# Fitting a nanobody to a GIY-YIG nuclease

A lysine projects from a helix of our target, offering a positive charge at its tip and a hydrocarbon stem beneath. The target is a GIY-YIG nuclease family protein from Eubacteriales, and the binder is a nanobody.

Target sequence: MDKSRKKELQMEYKLRKPDMGVFAISCSGNGKHYVGYAQDLKGKMNGHYFKVSSGFHPNRRMLADWKEYGEQAFEMKVLEQLPYDEKEENKMDYTKELQELQLKWISKLEKAEEL

Starting nanobody: EVQLVESGGGLVQPGGSLRLSCTASGMPARIYDVGWYRQAPGNQRELAATISPDGTTKYADSVKGRFTISRDKNTVYLQMNSLKPEDTAVYYCHLDYLDKSGIFRFYWGQGTQVTVSS

Here is the predicted structure of the unmutated complex.
């Protein structure tokens, strides 16, 4: 990605500022929680739904649960939003903070694992 | 019950234009994002464009500058200009929101075919 393209993406992100945080894809059939994170929560959750419903999802354990229990047993829910750092207006990458938040929730929930 | 009615697909030559529309009923426009995902043969479904209740838009890089999404109440339009063969796909209207409990809710349309071919 060239420098001009990177600057365009940074500006679009600052103007839009999607909700970011940690979410779970949960199966009521076995009580499992597959915990993920995203800087664009709704965008990432949509992507996961499309992949798993199409049989292409890289998390093979979740895909197997989907096949066994069906779509009706699954629910996607935001666990916690991560607020943007108001003092660092130019910060674009929150991966470390999101991963820390993800691990917190995995340790907190019964039967939770990384998505 | 949420219902999505799509229209506007078809066959067009490279460089041409199409305008897709999607009408959502059964839910107030102010509470959901709505837009378009597309799926080409052999590929995974990908975002093309969305618009939120406050008018904020999001576009895939591959369509920026060529596609424009707009909303008039419960109807969302996707103006597709300078179409390329690579834009050939089934385009799905998609509506989503987080409910008060934080649960992700979503609905998909049936899809409309867009074919860009000489």
């Amino acid at each position: 990605m060239d420098k001009s393209r990177k600057k365009e993406l940074q500006m679009e992100y600052k103007l839009r500022k999607p909700d970011m945080g940690v979410f779970a894809i949960s199966c009521s059939g076995n009580g499992k929680h597959y915990v993920g994170y995203a800087q664009d929560l709704k965008g990432k959750m949509n992507g996961h739904y499309f992949k798993v419903s199409s049989g292409f999802h890289p998390n093979r354990r979740m895909l197997a649960d989907w096949k066994e229990y069906g779509e009706q047993a699954f629910e996607m829910k935001v666990l916690e939003q991560l607020p943007y750092d108001e003092k660092e207006e130019n910060k674009m990458d929150y991966t470390k903070e999101l991963q820390e938040l993800q691990l917190k929730w995995i340790s907190k929930l019964e039967k939770a694992e990384e998505l | 019950e949420v219902q999505l009615v799509e229209s506007g697909g078809g066959l067009v030559q490279p460089g041409g234009s199409l305008r897709l529309s999607c009408t959502a009923s059964g839910m107030p426009a102010r509470i959901y994002d709505v837009g378009w995902y597309r799926q080409a043969p052999g590929n995974q479904r990908e975002l093309a464009a969305t618009i939120s209740p406050d008018g904020t838009t999001k576009y895939a890089d591959s369509v920026k500058g060529r596609f424009t999404i707009s909303r008039d109440k419960n109807t969302v339009y996707l103006q597709m200009n300078s179409l390329k063969p690579e834009d050939t796909a089934v385009y799905y209207c998609h509506l989503d929101y987080l409910d008060k409990s934080g649960i992700f809710r979503f609905y998909w349309g049936q899809g409309t075919q867009v074919t860009v071919s000489s």

The structures are computed, as is every verdict on whether binding strengthens, weakens or holds; nothing is measured. Numbering runs sequentially along each chain, with no antibody scheme. That lysine is target K42. All mutations are in the binder, and each variant is built on and compared with the running best, initially the starting nanobody.

## 1. D33S/F104N

Problem: What happens with D33S in CDR1 and F104N in CDR3?

Solution: Predicted affinity falls. D33 forms a salt bridge with target K42, while F104 packs against target K42, M45, N46 and M76 and hydrogen-bonds to M76, backbone to backbone. The variant has no reliable pose. Losing either the charge or the ring could be responsible.

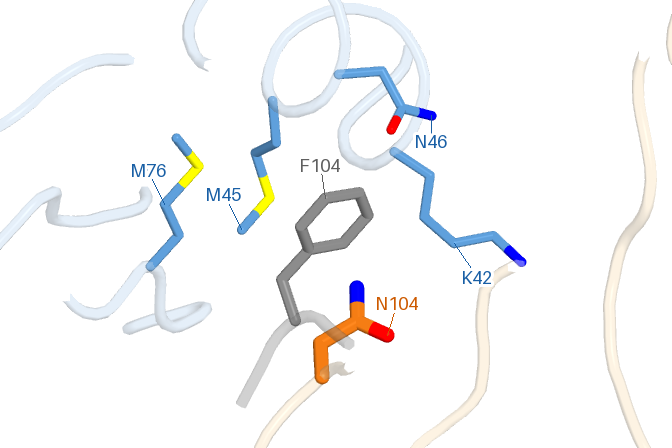
F104N laid onto the earlier pose near target K42, M45, N46 and M76, with the old side chain gray, the new one orange and target residues blue. The close-ups each come from a single predicted structure, whose polar contacts are dashed; the discussion ignores those that don't recur across predictions.

## 2. F104T/F106M

Problem: How does CDR3 fare with F104T/F106M?

Solution: This is a poorer predicted binder. F104 lies against the target's methionines and F106 against target Y49. With both rings replaced, the model cannot place the binder confidently, perhaps because threonine and methionine offer less flat surface.

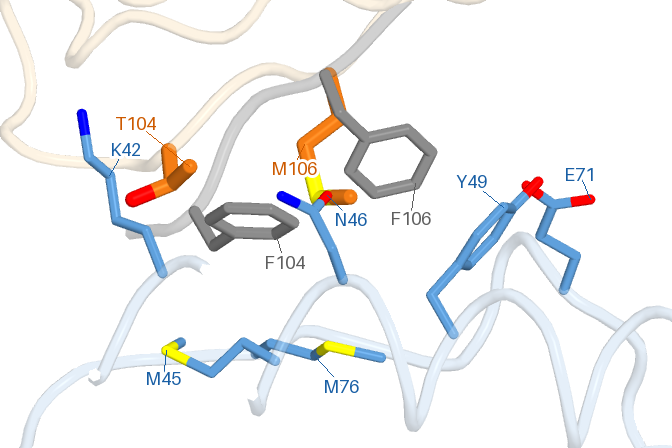
F104T/F106M laid onto the earlier pose near target M45, Y49 and M76.

## 3. S101D/F106W

Problem: What does S101D/F106W do in the same loop?

Solution: Predicted affinity rises, giving a new running best. Serine and aspartate at 101 both merely graze target K77. W106 keeps the packing on target Y49 and adds packing and a hydrogen bond with target E71, plausibly through its larger ring and NH group. The pose shifts: F104 reaches Y49, while binder R45 and T56 stop packing on target F50 and R16. Tryptophan is the likelier contributor, though it is not tested alone.

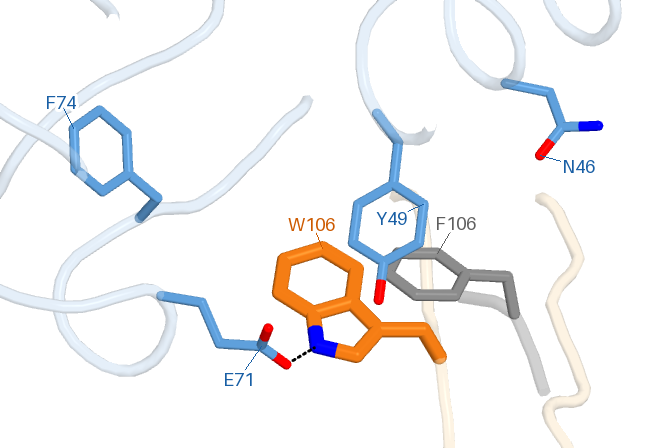
F106W with target N46, Y49, E71 and F74.

## 4. D33L/F104L

Problem: What follows from placing leucines with D33L/F104L?

Solution: Predicted affinity is far lower, and no dependable pose emerges. Leucine cannot supply D33's salt bridge to target K42 or its hydrogen bond to target N46, and may cover less of F104's patch. The two effects cannot be separated here.

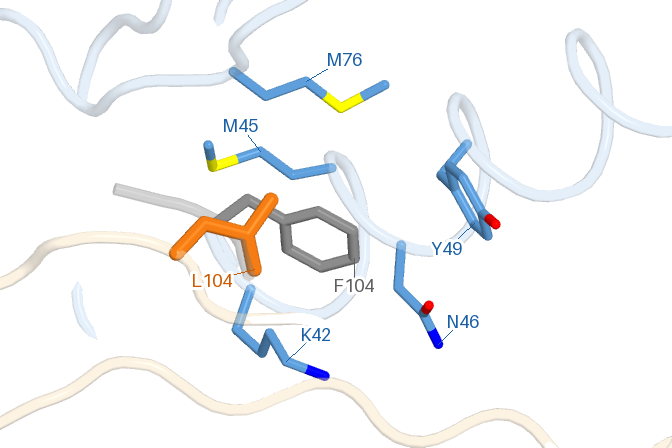
F104L laid onto the earlier pose near target M45, Y49 and M76.

## 5. L98Y/I103V

Problem: How does the target receive L98Y/I103V in CDR3?

Solution: Predicted affinity falls sharply. L98 sits against target K42, M45 and V78, and I103 against target E75 and K77. The variant's placement is uncertain, so crowding by tyrosine and lost reach with valine are only possibilities.

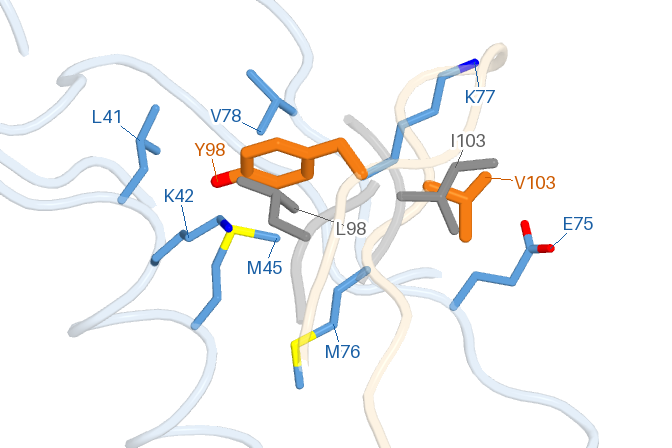
L98Y/I103V with target K42, M45, E75, K77 and V78.

## 6. D101Y/F104G

Problem: What if D101Y adds a ring while F104G removes one?

Solution: The variant is a much poorer predicted binder, without a trustworthy pose. D101 hardly meets the target, whereas F104 packs across both helix and strand. Removing that side chain is the more plausible cause, although tyrosine may contribute.

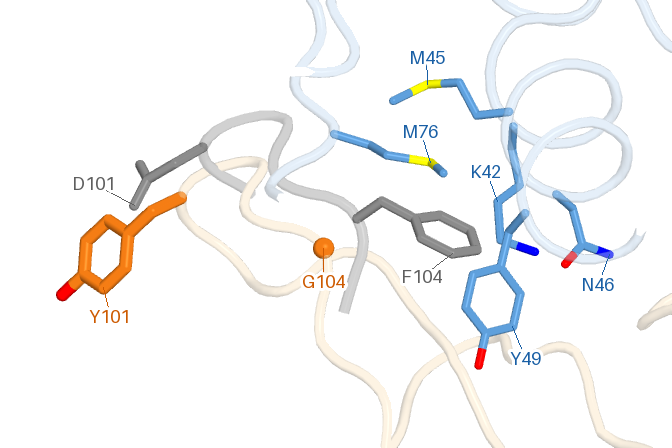
F104G/D101Y laid onto the earlier pose near target M45, Y49 and M76.

## 7. L98K/G102I

Problem: What comes of L98K/G102I?

Solution: Predicted affinity is much lower, and the model finds no convincing arrangement. Lysine would bring positive charge near target K42, where L98 packs. G102 makes a backbone hydrogen bond with target V78, which a branched side chain might distort. Either could do the damage.

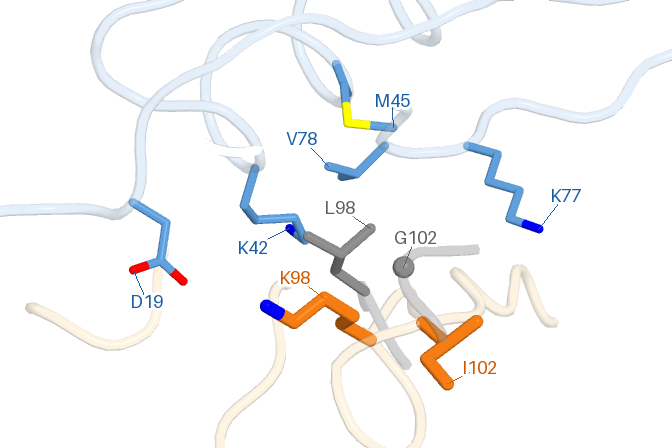
L98K/G102I laid onto the earlier pose near target K42, M45 and V78.

## 8. L98I

Problem: Does moving a methyl branch with L98I matter?

Solution: Predicted affinity is about the same. Isoleucine packs on target K42, M45 and V78 just as leucine does, suggesting that either hydrophobe fits. The running best keeps leucine.

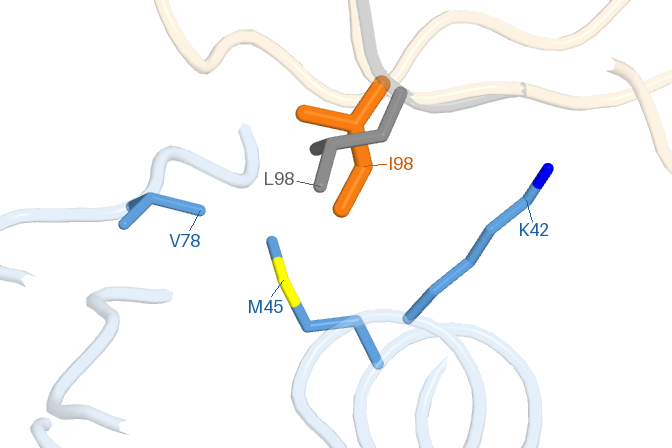
L98I with target K42, M45 and V78.

## 9. D33Q/W106L

Problem: Where does D33Q/W106L take the design?

Solution: Predicted affinity falls steeply, with no credible pose. Glutamine lacks the charge that D33 offers target K42. Leucine lacks the ring and NH with which W106 engages target Y49 and E71. Both losses may matter.

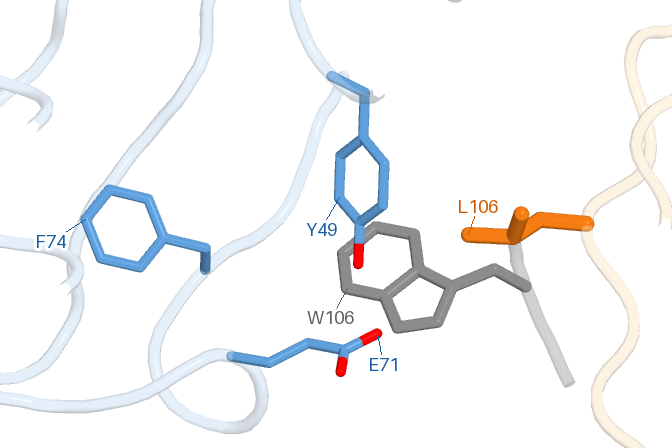
W106L with target Y49, E71 and F74.

## 10. D96Y

Problem: What does exchanging an acid for a ring, D96Y in CDR3, do?

Solution: This is a far better predicted binder and becomes the running best. D96's salt bridge with target K42 gives way to Y96 packing on K42 and target N46. Binder H94 gains a hydrogen bond to N46, while F104 leaves K42. With D33 already pairing the lysine's charge, covering its stem may be worth more than another acid.

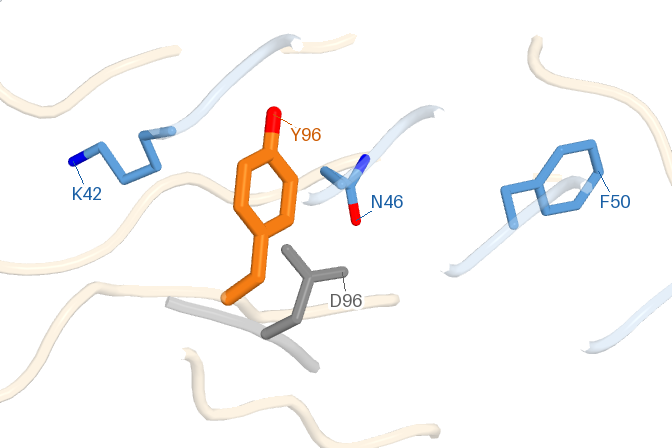
D96Y with target K42, N46 and F50.

## 11. Y96I

Problem: How does Y96I compare?

Solution: Predicted affinity is lower. I96 packs on target N46 and Y49 but misses K42, and D33's salt bridge disappears. H94 switches its hydrogen bond from N46 to Y49, and binder Q44 leaves target F56. W106 gains target W66 and F74, evidently without compensating. Tyrosine's longer, flatter shape seems to hold the lysine better.

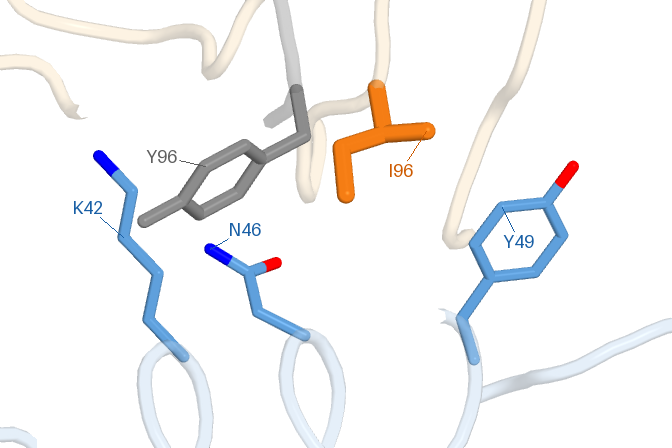
Y96I with target K42, N46 and Y49.

## 12. Y96G/F104L

Problem: What results from Y96G/F104L?

Solution: Predicted affinity falls a long way. G96 makes no stable contact, and H94 loses its hydrogen bond to target N46. L104 retains packing on target M45, N46 and M76, along with the backbone bond, but misses Y49. The vacancy at 96 looks the larger loss, though the mutations come together.

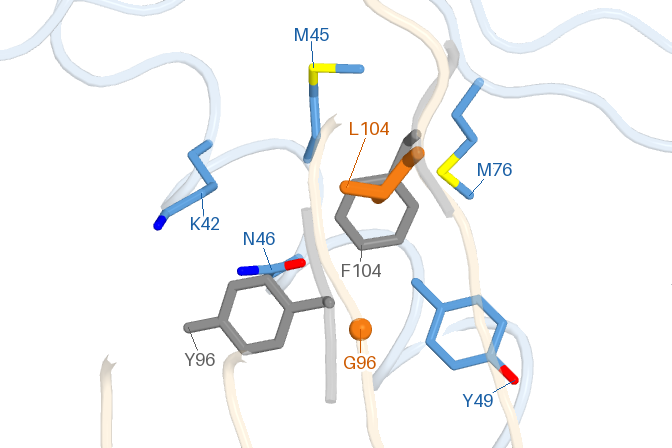
F104L/Y96G with target K42, M45, N46, Y49 and M76.

## 13. T56A

Problem: What is the effect of T56A in CDR2?

Solution: Predicted affinity is essentially unchanged. Both residues only brush target R16, so threonine's hydroxyl appears to contribute little. The running best stays as it is.

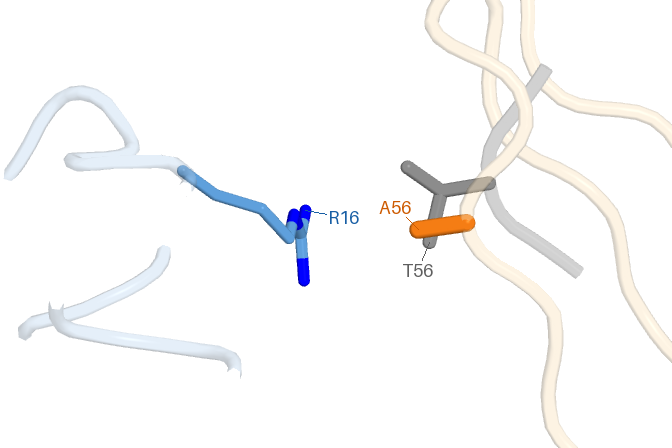
T56A with target R16.

## 14. D33S

Problem: What does D33S do by itself?

Solution: It makes a poorer predicted binder. The salt bridge with target K42 is gone, and serine scarcely reaches the lysine. This isolates position 33 and suggests that its charge helps, consistent with the earlier serine, leucine and glutamine variants.

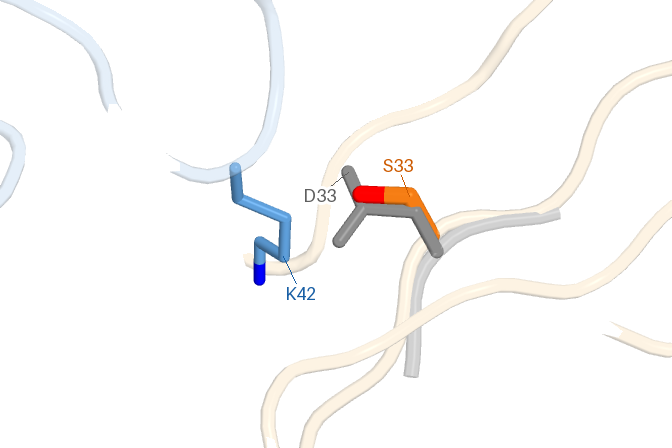
D33S with target K42.

## 15. P53S/T56A

Problem: How does CDR2 respond to P53S/T56A?

Solution: Predicted affinity is higher, and both mutations join the running best. P53 has only glancing contact with target K42, whereas S53 hydrogen-bonds to it. A56 now packs on target R16. Since T56A alone is neutral, P53S probably drives the gain, possibly helped by alanine.

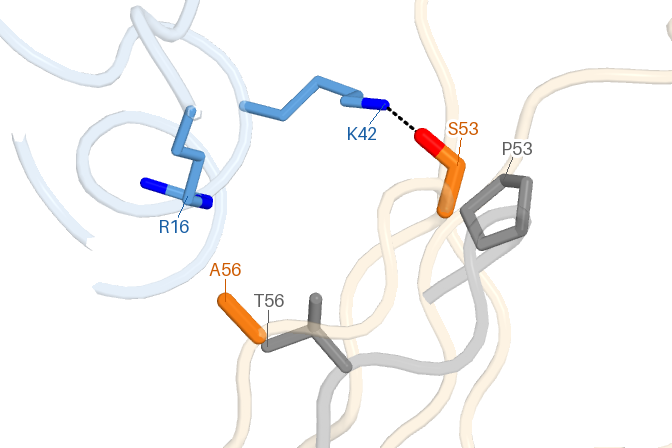
T56A/P53S with target R16 and K42.

## 16. D101G

Problem: What happens when D101G removes a CDR3 side chain?

Solution: Predicted affinity holds about level, and aspartate stays. Neither residue does more than skim target K77, which supports reading the third variant's gain as tryptophan's.

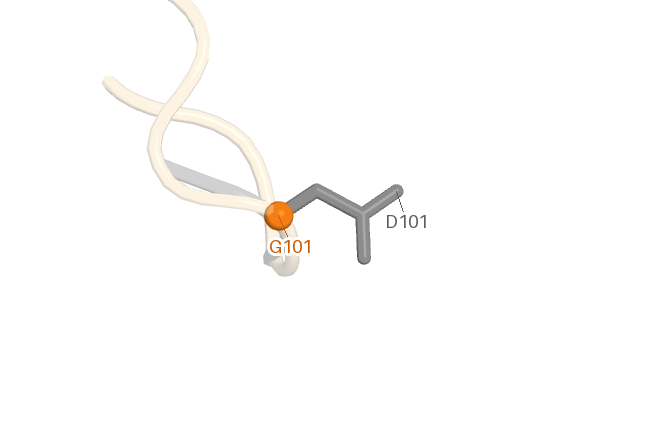
D101G, with no target residue close enough to be drawn.

## 17. H94D

Problem: What does H94D do at the base of CDR3?

Solution: Predicted affinity is far lower. H94 hydrogen-bonds to target N46 and packs on target Y49, while the aspartate variant has no reliable pose. A short, charged side chain probably cannot fill both roles.

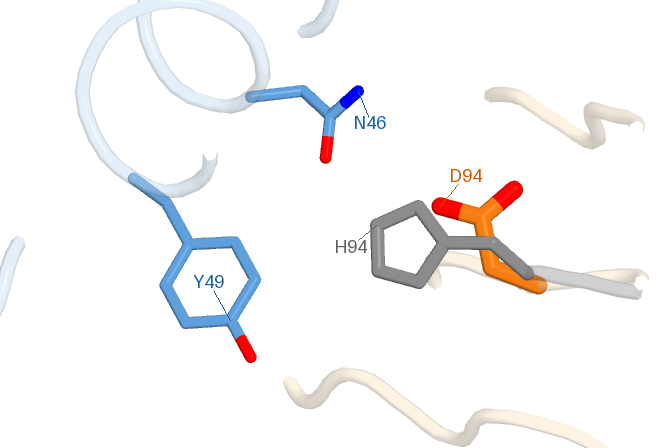
H94D laid onto the earlier pose near target N46 and Y49.

## What this target wants

The best design is variant 15, carrying P53S/T56A/D96Y/S101D/F106W. It is a far better predicted binder than the start, with a confidently modelled interface.

Final sequence: EVQLVESGGGLVQPGGSLRLSCTASGMPARIYDVGWYRQAPGNQRELAATISSDGATKYADSVKGRFTISRDKNTVYLQMNSLKPEDTAVYYCHLYYLDKDGIFRWYWGQGTQVTVSS

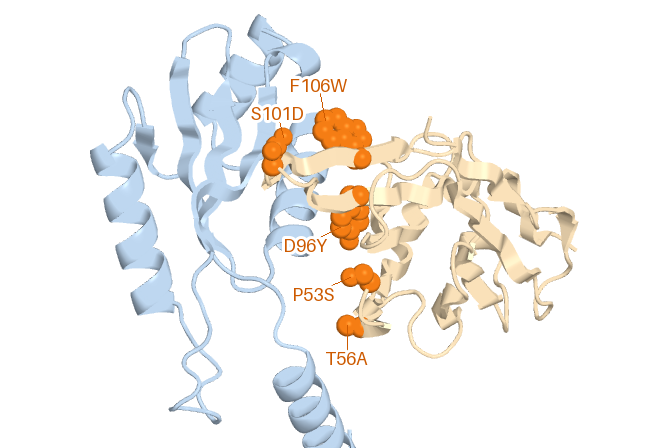
The whole final complex, target pale blue and binder pale orange, with side chains that differ from the start as orange spheres.

The predictions favor surrounding target K42 with an acid at binder position 33, serine at 53, tyrosine at 96 and leucine or isoleucine at 98. Around target N46 and Y49, they favor rings: binder H94, F104 and W106, the last also reaching target E71. Binder G102 and F104 pair with the target strand through their backbones, with I103 packing between them. The case for keeping 102 to 104 rests on paired mutations.

Binder Y37, Q44, R45 and W108 add framework contacts around target N46, Y49, F50 and F56, and binder D54 forms a salt bridge with target R16, but none of these is varied. Positions 56 and 101 tolerate small residues. The predictions argue against neutralizing D33, putting an acid at 94, or shrinking the rings at 96, 104 and 106.